Side chains at the interface of a minibinder and a TIR protein

The starting design is a helical minibinder of 63 residues that lays its second helix across a TIR protein from Frankiaceae, with its third helix alongside. All structures and outcomes here are inferred from computer predictions, and none is measured.

Target sequence: MSGPAQGRPRWDFFVSYTQADRQWAEWVAWSLEDDGHRVLIQAWDFVPGSNWLASMQDGVRGAERTVAVLSDAYLTSVYGAAEWQAAWAGDPAGATRTLLVARVADCDRPGLLGQVVSFDLFGMPEADARAQLLRAARLAVSGGRAKPTAPPPFPSSGP

Starting binder sequence: SDEDLTEEELRTIYPEAYSVALLAAGYGKEMGYSIEEQYEQLKEEYPLPVARRMKKIIEERAQ

Folding the sequences together gives this model.
């Protein structure tokens, strides 16, 4: 949650993935950026020779939410190290639904991953997957509030 | 300092460092950095007791 404009997180989303799912992760990041979100992703922002520590600090400090690109490969290489689970586990932001789980293959959601809202991107046309992703992102930003599906009536003020 | 922090102390007192250590445990291996290379960078950014606990977390949780 951002405070005043100066206190807004630098990134709207950090995309967490393993190398086996890099193409999905880049598609996710591209789709979110195309929709106007600011996205931090390893493939574009953790380049060889960069200051990896500064990049991870920036992700921790500056990203409002994380999108975990979930597959069996993610579960065995990244989730096993529990990096995203522990990055948010002691964090009050976990109670505010700051984690999104995007399944890119038919896989289990063990532990904490089973406690958060997930959505599927596989097994459908690209337009439908993009709609699923953007809907999930918007719901996460609303924080689970009962926000109307249409704008509230404009207060009349007439000339 | 010579004092080591517990993991609970790191998580409570230095929550950012705790989160960074867990990210490093998950991504550092895929990026090709050894634990020693990671620790050298941590020592430059964090007090020694903090960096030591971060290193232990990375060692224990790197897969």
């Amino acid at each position: 949650m951002s405070g005043p404009a100066q206190g807004r997180p630098r990134w709207d989303f950090f995309v967490s993935y393993t190398q086996a799912d890099r193409q999905w992760a880049e598609w996710v990041a591209w789709s979110l950026e195309d929709d106007g979100h600011r996205v931090l992703i390893q493939a574009w922002d953790f380049v060889p020779g960069s200051n990896w520590l500064a990049s991870m600090q920036d992700g921790v400090r500056g990203a409002e939410r994380t999108v975990a690109v979930l597959s069996d490969a993610y579960l065995t290489s990244v989730y096993g190290a529990a990096e995203w689970q522990a990055a948010w586990a002691g964090d009050p932001a976990g109670a505010t639904r700051t984690l999104l789980v995007a399944r890119v293959a038919d896989c289990d959601r063990p532990g904490l991953l089973g406690q958060v809202v997930s959505f599927d991107l596989f097994g459908m046309p690209e337009a439908d997957a993009r709609a699923q992703l953007l809907r999930a992102a918007r719901l996460a930003v609303s924080g689970g509030r009962a926000k109307p599906t249409a704008p509230p009536p404009f207060p009349s003020s007439g000339p | 300092s010579d004092e080591d922090l517990t993991e609970e102390e790191l998580r409570t007192i230095y929550p950012e460092a705790y989160s960074v250590a867990l990210l490093a445990a998950g991504y550092g291996k895929e990026m090709g950095y050894s634990i020693e290379e990671q620790y050298e960078q941590l020592k430059e950014e964090y007090p020694l007791p903090v960096a030591r606990r971060m290193k232990k977390i990375i060692e224990e949780r790197a897969q």

Along helix 2, binder Ser19, Val20 and Leu23 gather around target Val60, while binder Glu16 forms a salt bridge with target Arg61. Farther along, binder Tyr27 and Glu30 hydrogen bond to the target stretch from Ser16 to Thr18. Helix 3 and its flanking loops cover target Trp52 and Leu53. This design is the first lead, and each trial modifies whichever design leads at the time.

Trial 1 changes binder Leu23 to Lys and Tyr27 to Arg, and the variant is predicted to bind worse. Leu23 lies against target Phe14, Met56 and Val60, and Tyr27 meets target Phe14 and Gln42. The variant cannot be placed reliably, but positive charges probably suit this largely nonpolar surface poorly. Either change could be responsible.

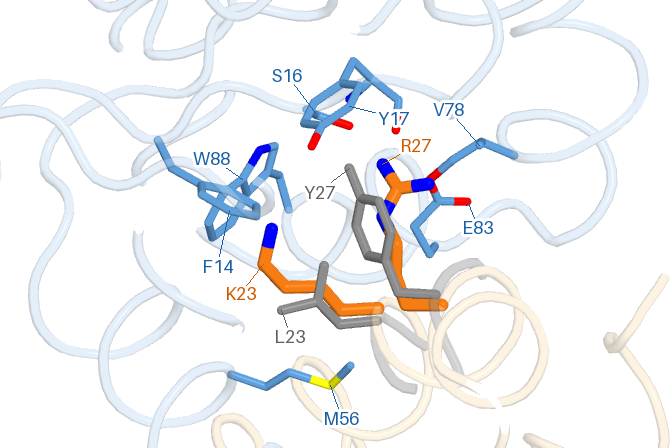
Leu23 to Lys and Tyr27 to Arg, overlaid on the earlier pose near target Phe14, Tyr17 and Met56, with old side chains gray, new ones orange and target residues blue. In every panel, a dashed line is a polar contact in that particular model; only those that persist from model to model count as bonds in the text.

Trial 2, binder Glu16 to Asn with Gly26 to Tyr, underperforms in silico. A neutral asparagine cannot keep the salt bridge to target Arg61, and tyrosine adds a large ring where glycine has no consistent target contact. No dependable binding arrangement emerges, so lost charge pairing and crowding remain only possible explanations.

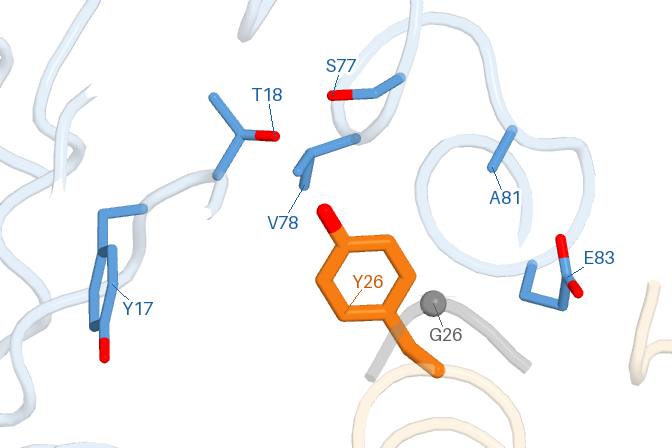
Gly26 to Tyr, with target Tyr17, Thr18, Ser77 and Val78.

In trial 3, binder Ser19 to Ile and Met31 to Glu are together predicted to be very helpful. Serine touches only target Val60, whereas isoleucine also reaches Ala87 and Trp88, plausibly filling a hydrophobic patch. Position 31 trades packing against target Phe46 and Trp52 for a hydrogen bond to target Gln19. The binder also shifts: its Leu22 meets target Trp84, its Leu23 meets target Tyr79 and its Glu16 pairs with target Arg97, while its Tyr27 leaves target Phe14. Neither change can take sole credit, and both pass into the current lead.

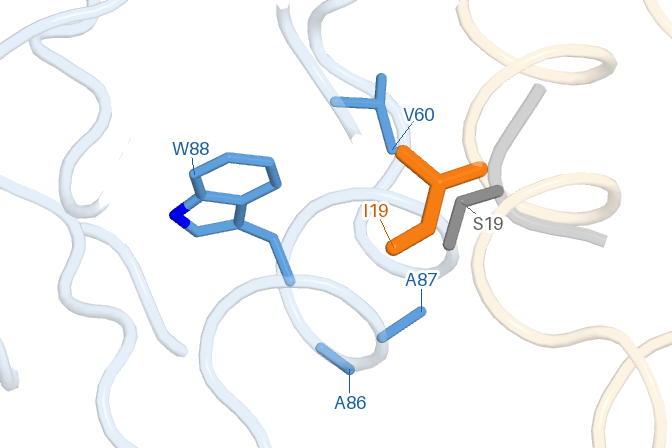
Ser19 to Ile, with target Val60, Ala86, Ala87 and Trp88.

Trial 4 changes binder Leu42 to His and is predicted to be very harmful. In the current lead, this helix 3 leucine rests against target Leu53. The variant has no trustworthy modelled position, but a polar, flat ring is probably a poor substitute in a contact between aliphatic side chains.

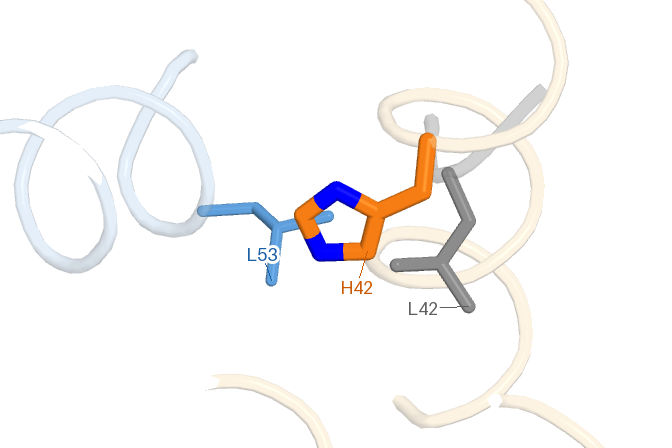
Leu42 to His, overlaid on the earlier pose beside target Leu53.

With binder Gln38 to Ala, trial 5 is predicted to bind much worse. Alanine still touches target Trp52, as glutamine does, but offers less surface. Elsewhere, binder Glu31 loses its hydrogen bond to target Gln19, and the backbone hydrogen bond between binder Tyr27 and target Tyr79 disappears. The longer side chain may therefore help seat the whole binder.

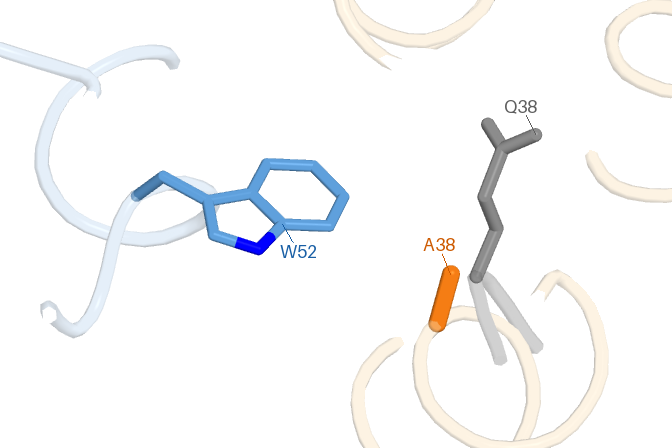
Gln38 to Ala, beside target Trp52.

Trial 6 combines binder Leu22 to Phe with Ala24 to Gln and underperforms badly in silico. Phenylalanine keeps the contacts with target Glu83 and Trp84 and adds Val78, while glutamine stays against target Trp52. However, binder Glu16, Leu23 and Glu31 lose their respective links to target Arg97, Tyr79 and Gln19. Extra bulk at one or both sites may nudge helix 2 out of place.

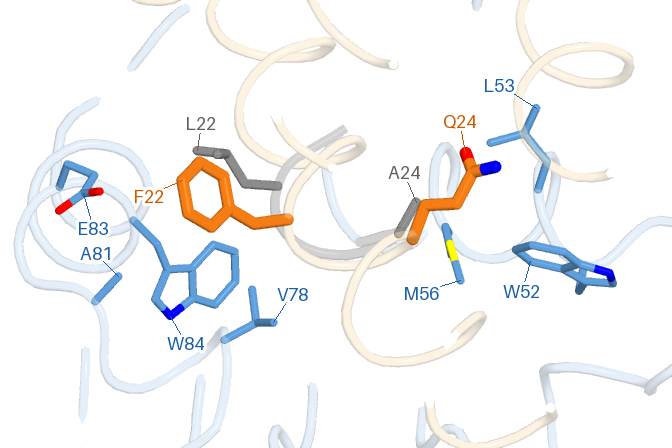
Leu22 to Phe and Ala24 to Gln, with target Trp52, Val78, Glu83 and Trp84.

Trial 7, binder Leu22 to Ala, is predicted to be harmful. The shorter side chain retains target Trp84 but no longer reaches Glu83. Binder Tyr18 now lies against both, while binder Glu16 loses target Val60 and Arg97. The rearrangement apparently fails to make up for the surface that leucine provides.

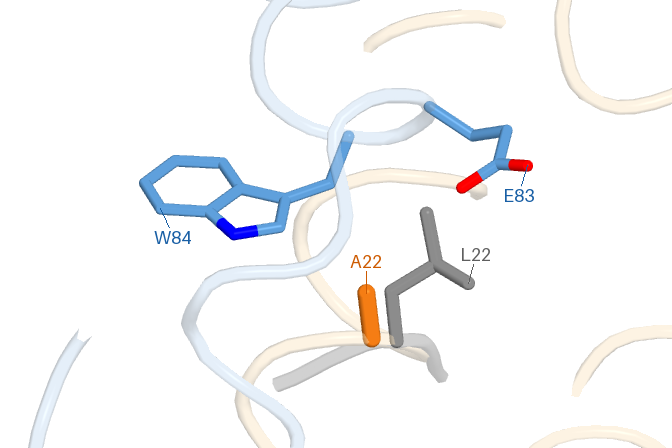
Leu22 to Ala, with target Glu83 and Trp84.

Changing binder Ala25 to Glu in trial 8 gives a variant predicted to bind far worse. Alanine only grazes target Val78, and the variant finds no convincing placement. A light contact need not mean spare room: a longer, charged side chain here may be forced against the nonpolar valine.

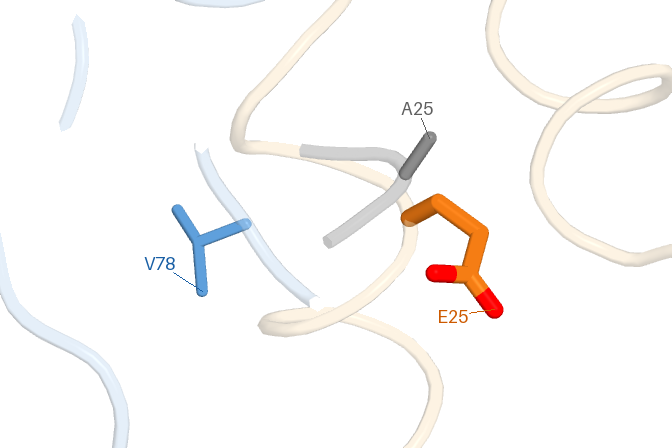
Ala25 to Glu, beside target Val78.

Trial 9 pairs binder Leu23 to Met with Glu45 to His, and it underperforms in silico. Methionine keeps target Phe14 and Met56 and gains Phe46 and a backbone hydrogen bond with Tyr79, but gives up leucine's packing against Tyr79 and Trp84. Histidine settles against target Leu53 and Gln57, where glutamate only brushes Ala54 and Gln57. The lost aromatic contacts may outweigh the gains, though the effects of the two changes cannot be separated.

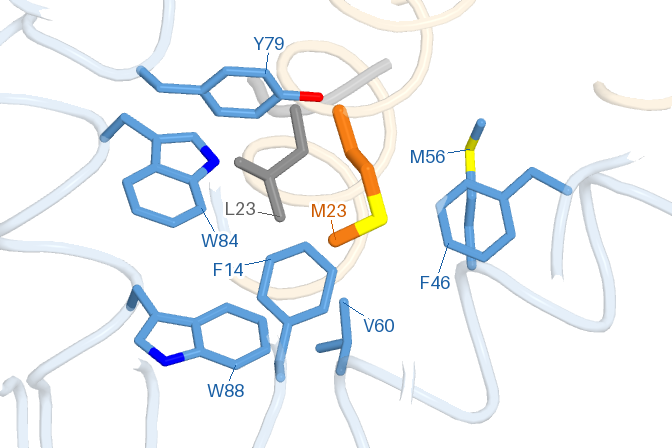
Leu23 to Met, with target Phe14, Phe46, Met56, Tyr79 and Trp84.

In trial 10, binder Ile19 to Val is predicted to be harmful. Valine, smaller by one carbon, holds on to target Val60 but falls short of Ala87 and Trp88. The salt bridge from binder Glu16 to target Arg97 also goes. Since both side chains are branched and hydrophobic, the comparison suggests that reach matters here.

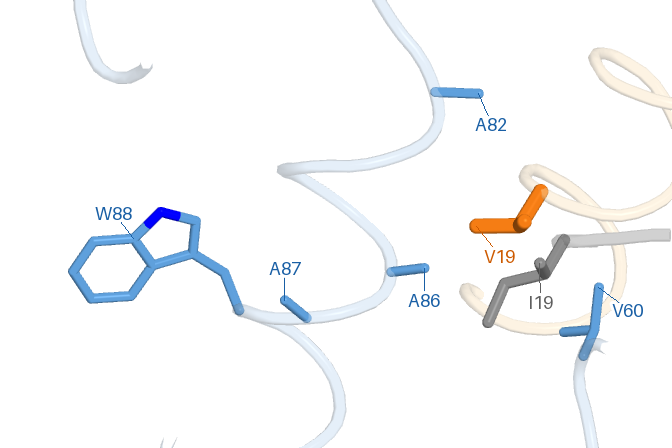
Ile19 to Val, with target Val60, Ala87 and Trp88.

Trial 11 takes binder Val20 to Trp, and the result is predicted to bind much worse. Valine nestles against Met56, Gln57 and Val60 on a target helix. The modelled complex is too uncertain to show new contacts, but an indole ring is probably too large to fit between the helices.

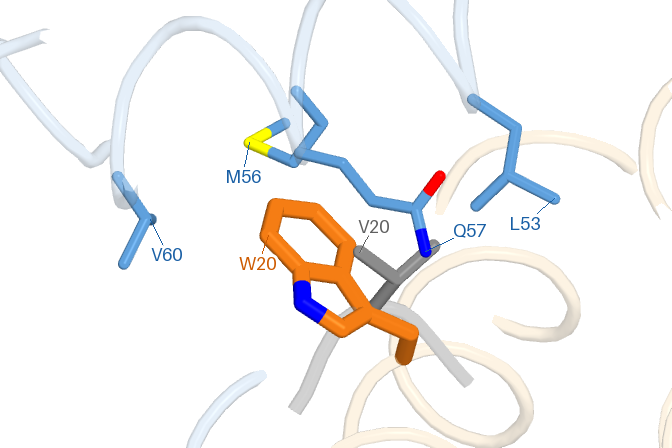
Val20 to Trp, with target Leu53, Met56, Gln57 and Val60.

Trial 12, binder Glu45 to Leu, outperforms the current lead in silico by a wide margin. Glutamate makes only glancing contact with target Ala54 and Gln57, whereas leucine sits against Leu53 and Ala54. Little else differs, except that binder Tyr27 leaves target Met56. The likely benefit is that a nonpolar side chain replaces a charge beside a hydrophobic patch, joining binder Leu42 in covering target Leu53. This variant becomes the current lead.

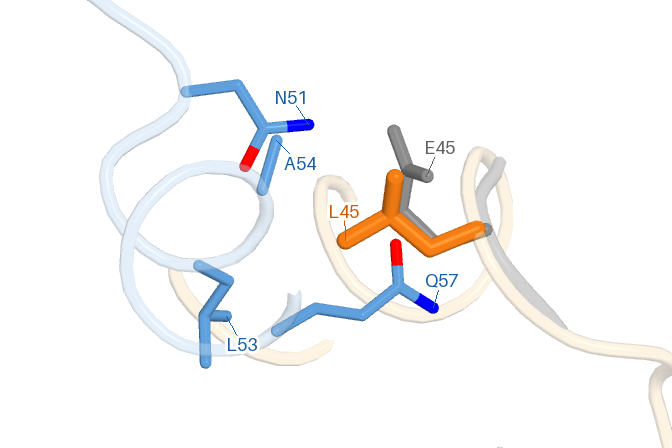
Glu45 to Leu, with target Asn51, Leu53, Ala54 and Gln57.

In trial 13, binder Leu22 to His and Gln38 to Met are together predicted to be harmless, with no clear gain. Histidine touches target Glu83 and Trp84 just as leucine does, and methionine keeps target Trp52 while adding Leu53. Both are near the size of the residues they replace, which may preserve the fit, although opposing effects could also cancel. The current lead stays.

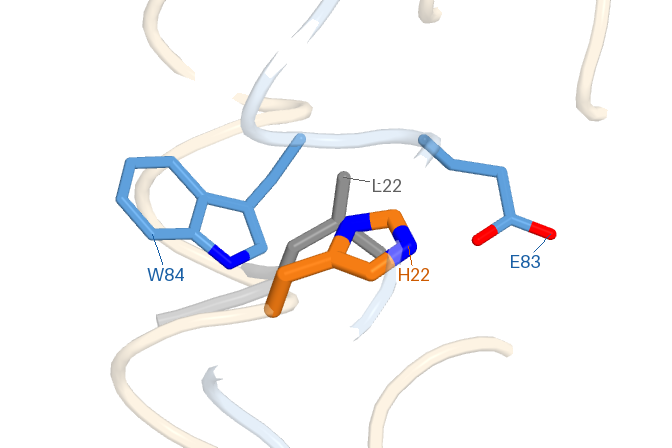
Leu22 to His, with target Glu83 and Trp84.

Trial 14 changes binder Leu22 to Ile and is predicted to bind about as well as the current lead. Isoleucine keeps target Trp84 but loses Glu83, which binder Tyr18 picks up, and binder Glu30 gains a hydrogen bond to target Tyr79. These exchanges seem to balance, and the change is not carried forward.

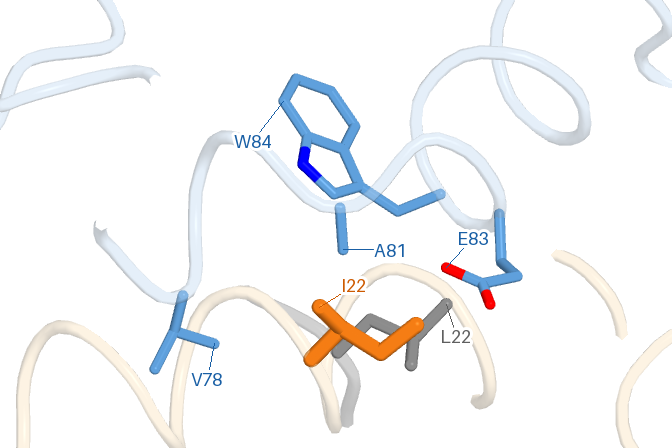
Leu22 to Ile, with target Val78, Ala81, Glu83 and Trp84.

Binder Val20 to Ser and Gln38 to Trp, combined in trial 15, are predicted to be strongly harmful. How this variant would sit is unresolved. Serine presumably gives up valine's hydrophobic contact with target Met56 and Val60, and tryptophan may crowd target Trp52 where glutamine fits. Either could account for the drop.

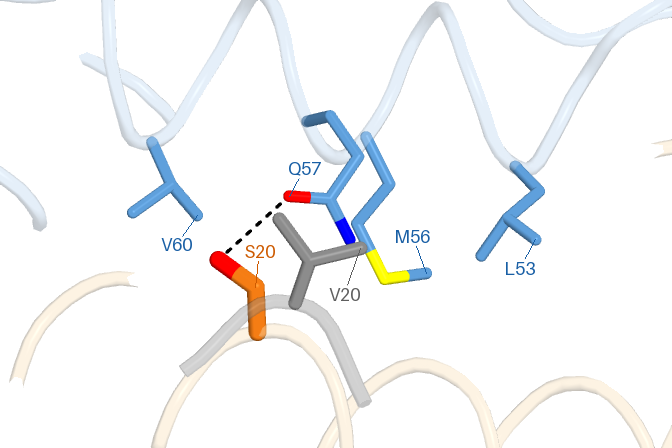
Val20 to Ser, with target Leu53, Met56, Gln57 and Val60.

Trial 16, binder Glu30 to Tyr, underperforms severely in silico. Glutamate hydrogen bonds to target Thr18 and to the backbone of target Gln19, while tyrosine merely leans on Gln19. The hydrogen bonds linking binder Glu31 to target Gln19 and binder Tyr27 to target Tyr79 vanish too. This target loop appears to favor a carboxylate that can accept its hydrogen bonds.

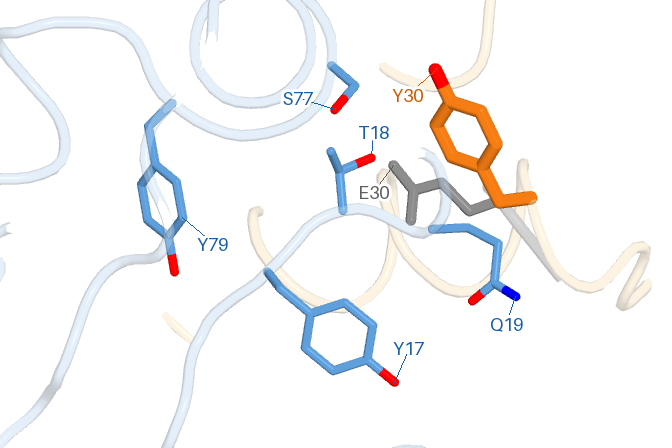
Glu30 to Tyr, with target Thr18, Gln19 and Tyr79.

The best design overall is the variant from trial 12, which carries Ser19 to Ile, Met31 to Glu and Glu45 to Leu. It is predicted to bind far better than the starting design, and its interface is modelled with confidence.

Final binder sequence: SDEDLTEEELRTIYPEAYIVALLAAGYGKEEGYSIEEQYEQLKELYPLPVARRMKKIIEERAQ

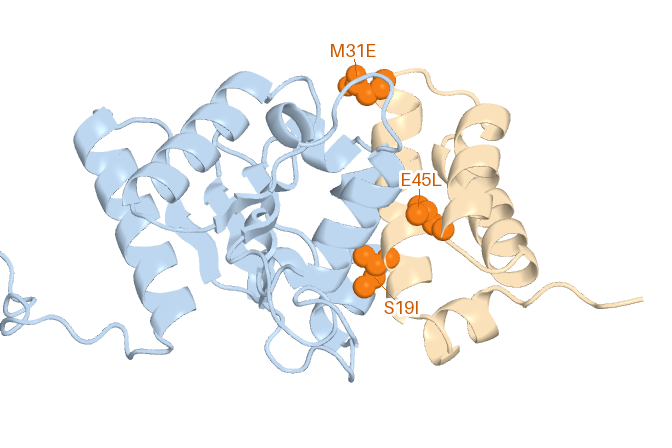
The whole final complex, with the target pale blue, the binder pale orange and the side chains that differ from the start as orange spheres.

Against this target, the predictions favor closely fitted aliphatic side chains along binder helix 2. Ile19 reaches target Val60, Ala87 and Trp88, compact Val20 fits against target Met56 and Val60, and Leu23 lies among target Phe14, Tyr79 and Trp84. Binder position 22, beside target Trp84, is more forgiving at medium size, accepting leucine, isoleucine and, in a paired change, histidine. On helix 3, the predictions favor leucines at 42 and 45 over target Leu53, and a long, flexible side chain such as glutamine at 38 against target Trp52.

At the polar edges, the favored design uses glutamates: binder Glu16 pairs with target Arg61, and binder Glu30 and Glu31 hydrogen bond to the target loop at Thr18 and Gln19. The predictions argue against shortening binder residues 19, 22 or 38, placing large aromatic rings at 20 or 30, and introducing charged or polar groups at the nonpolar contacts made by 25 and 42.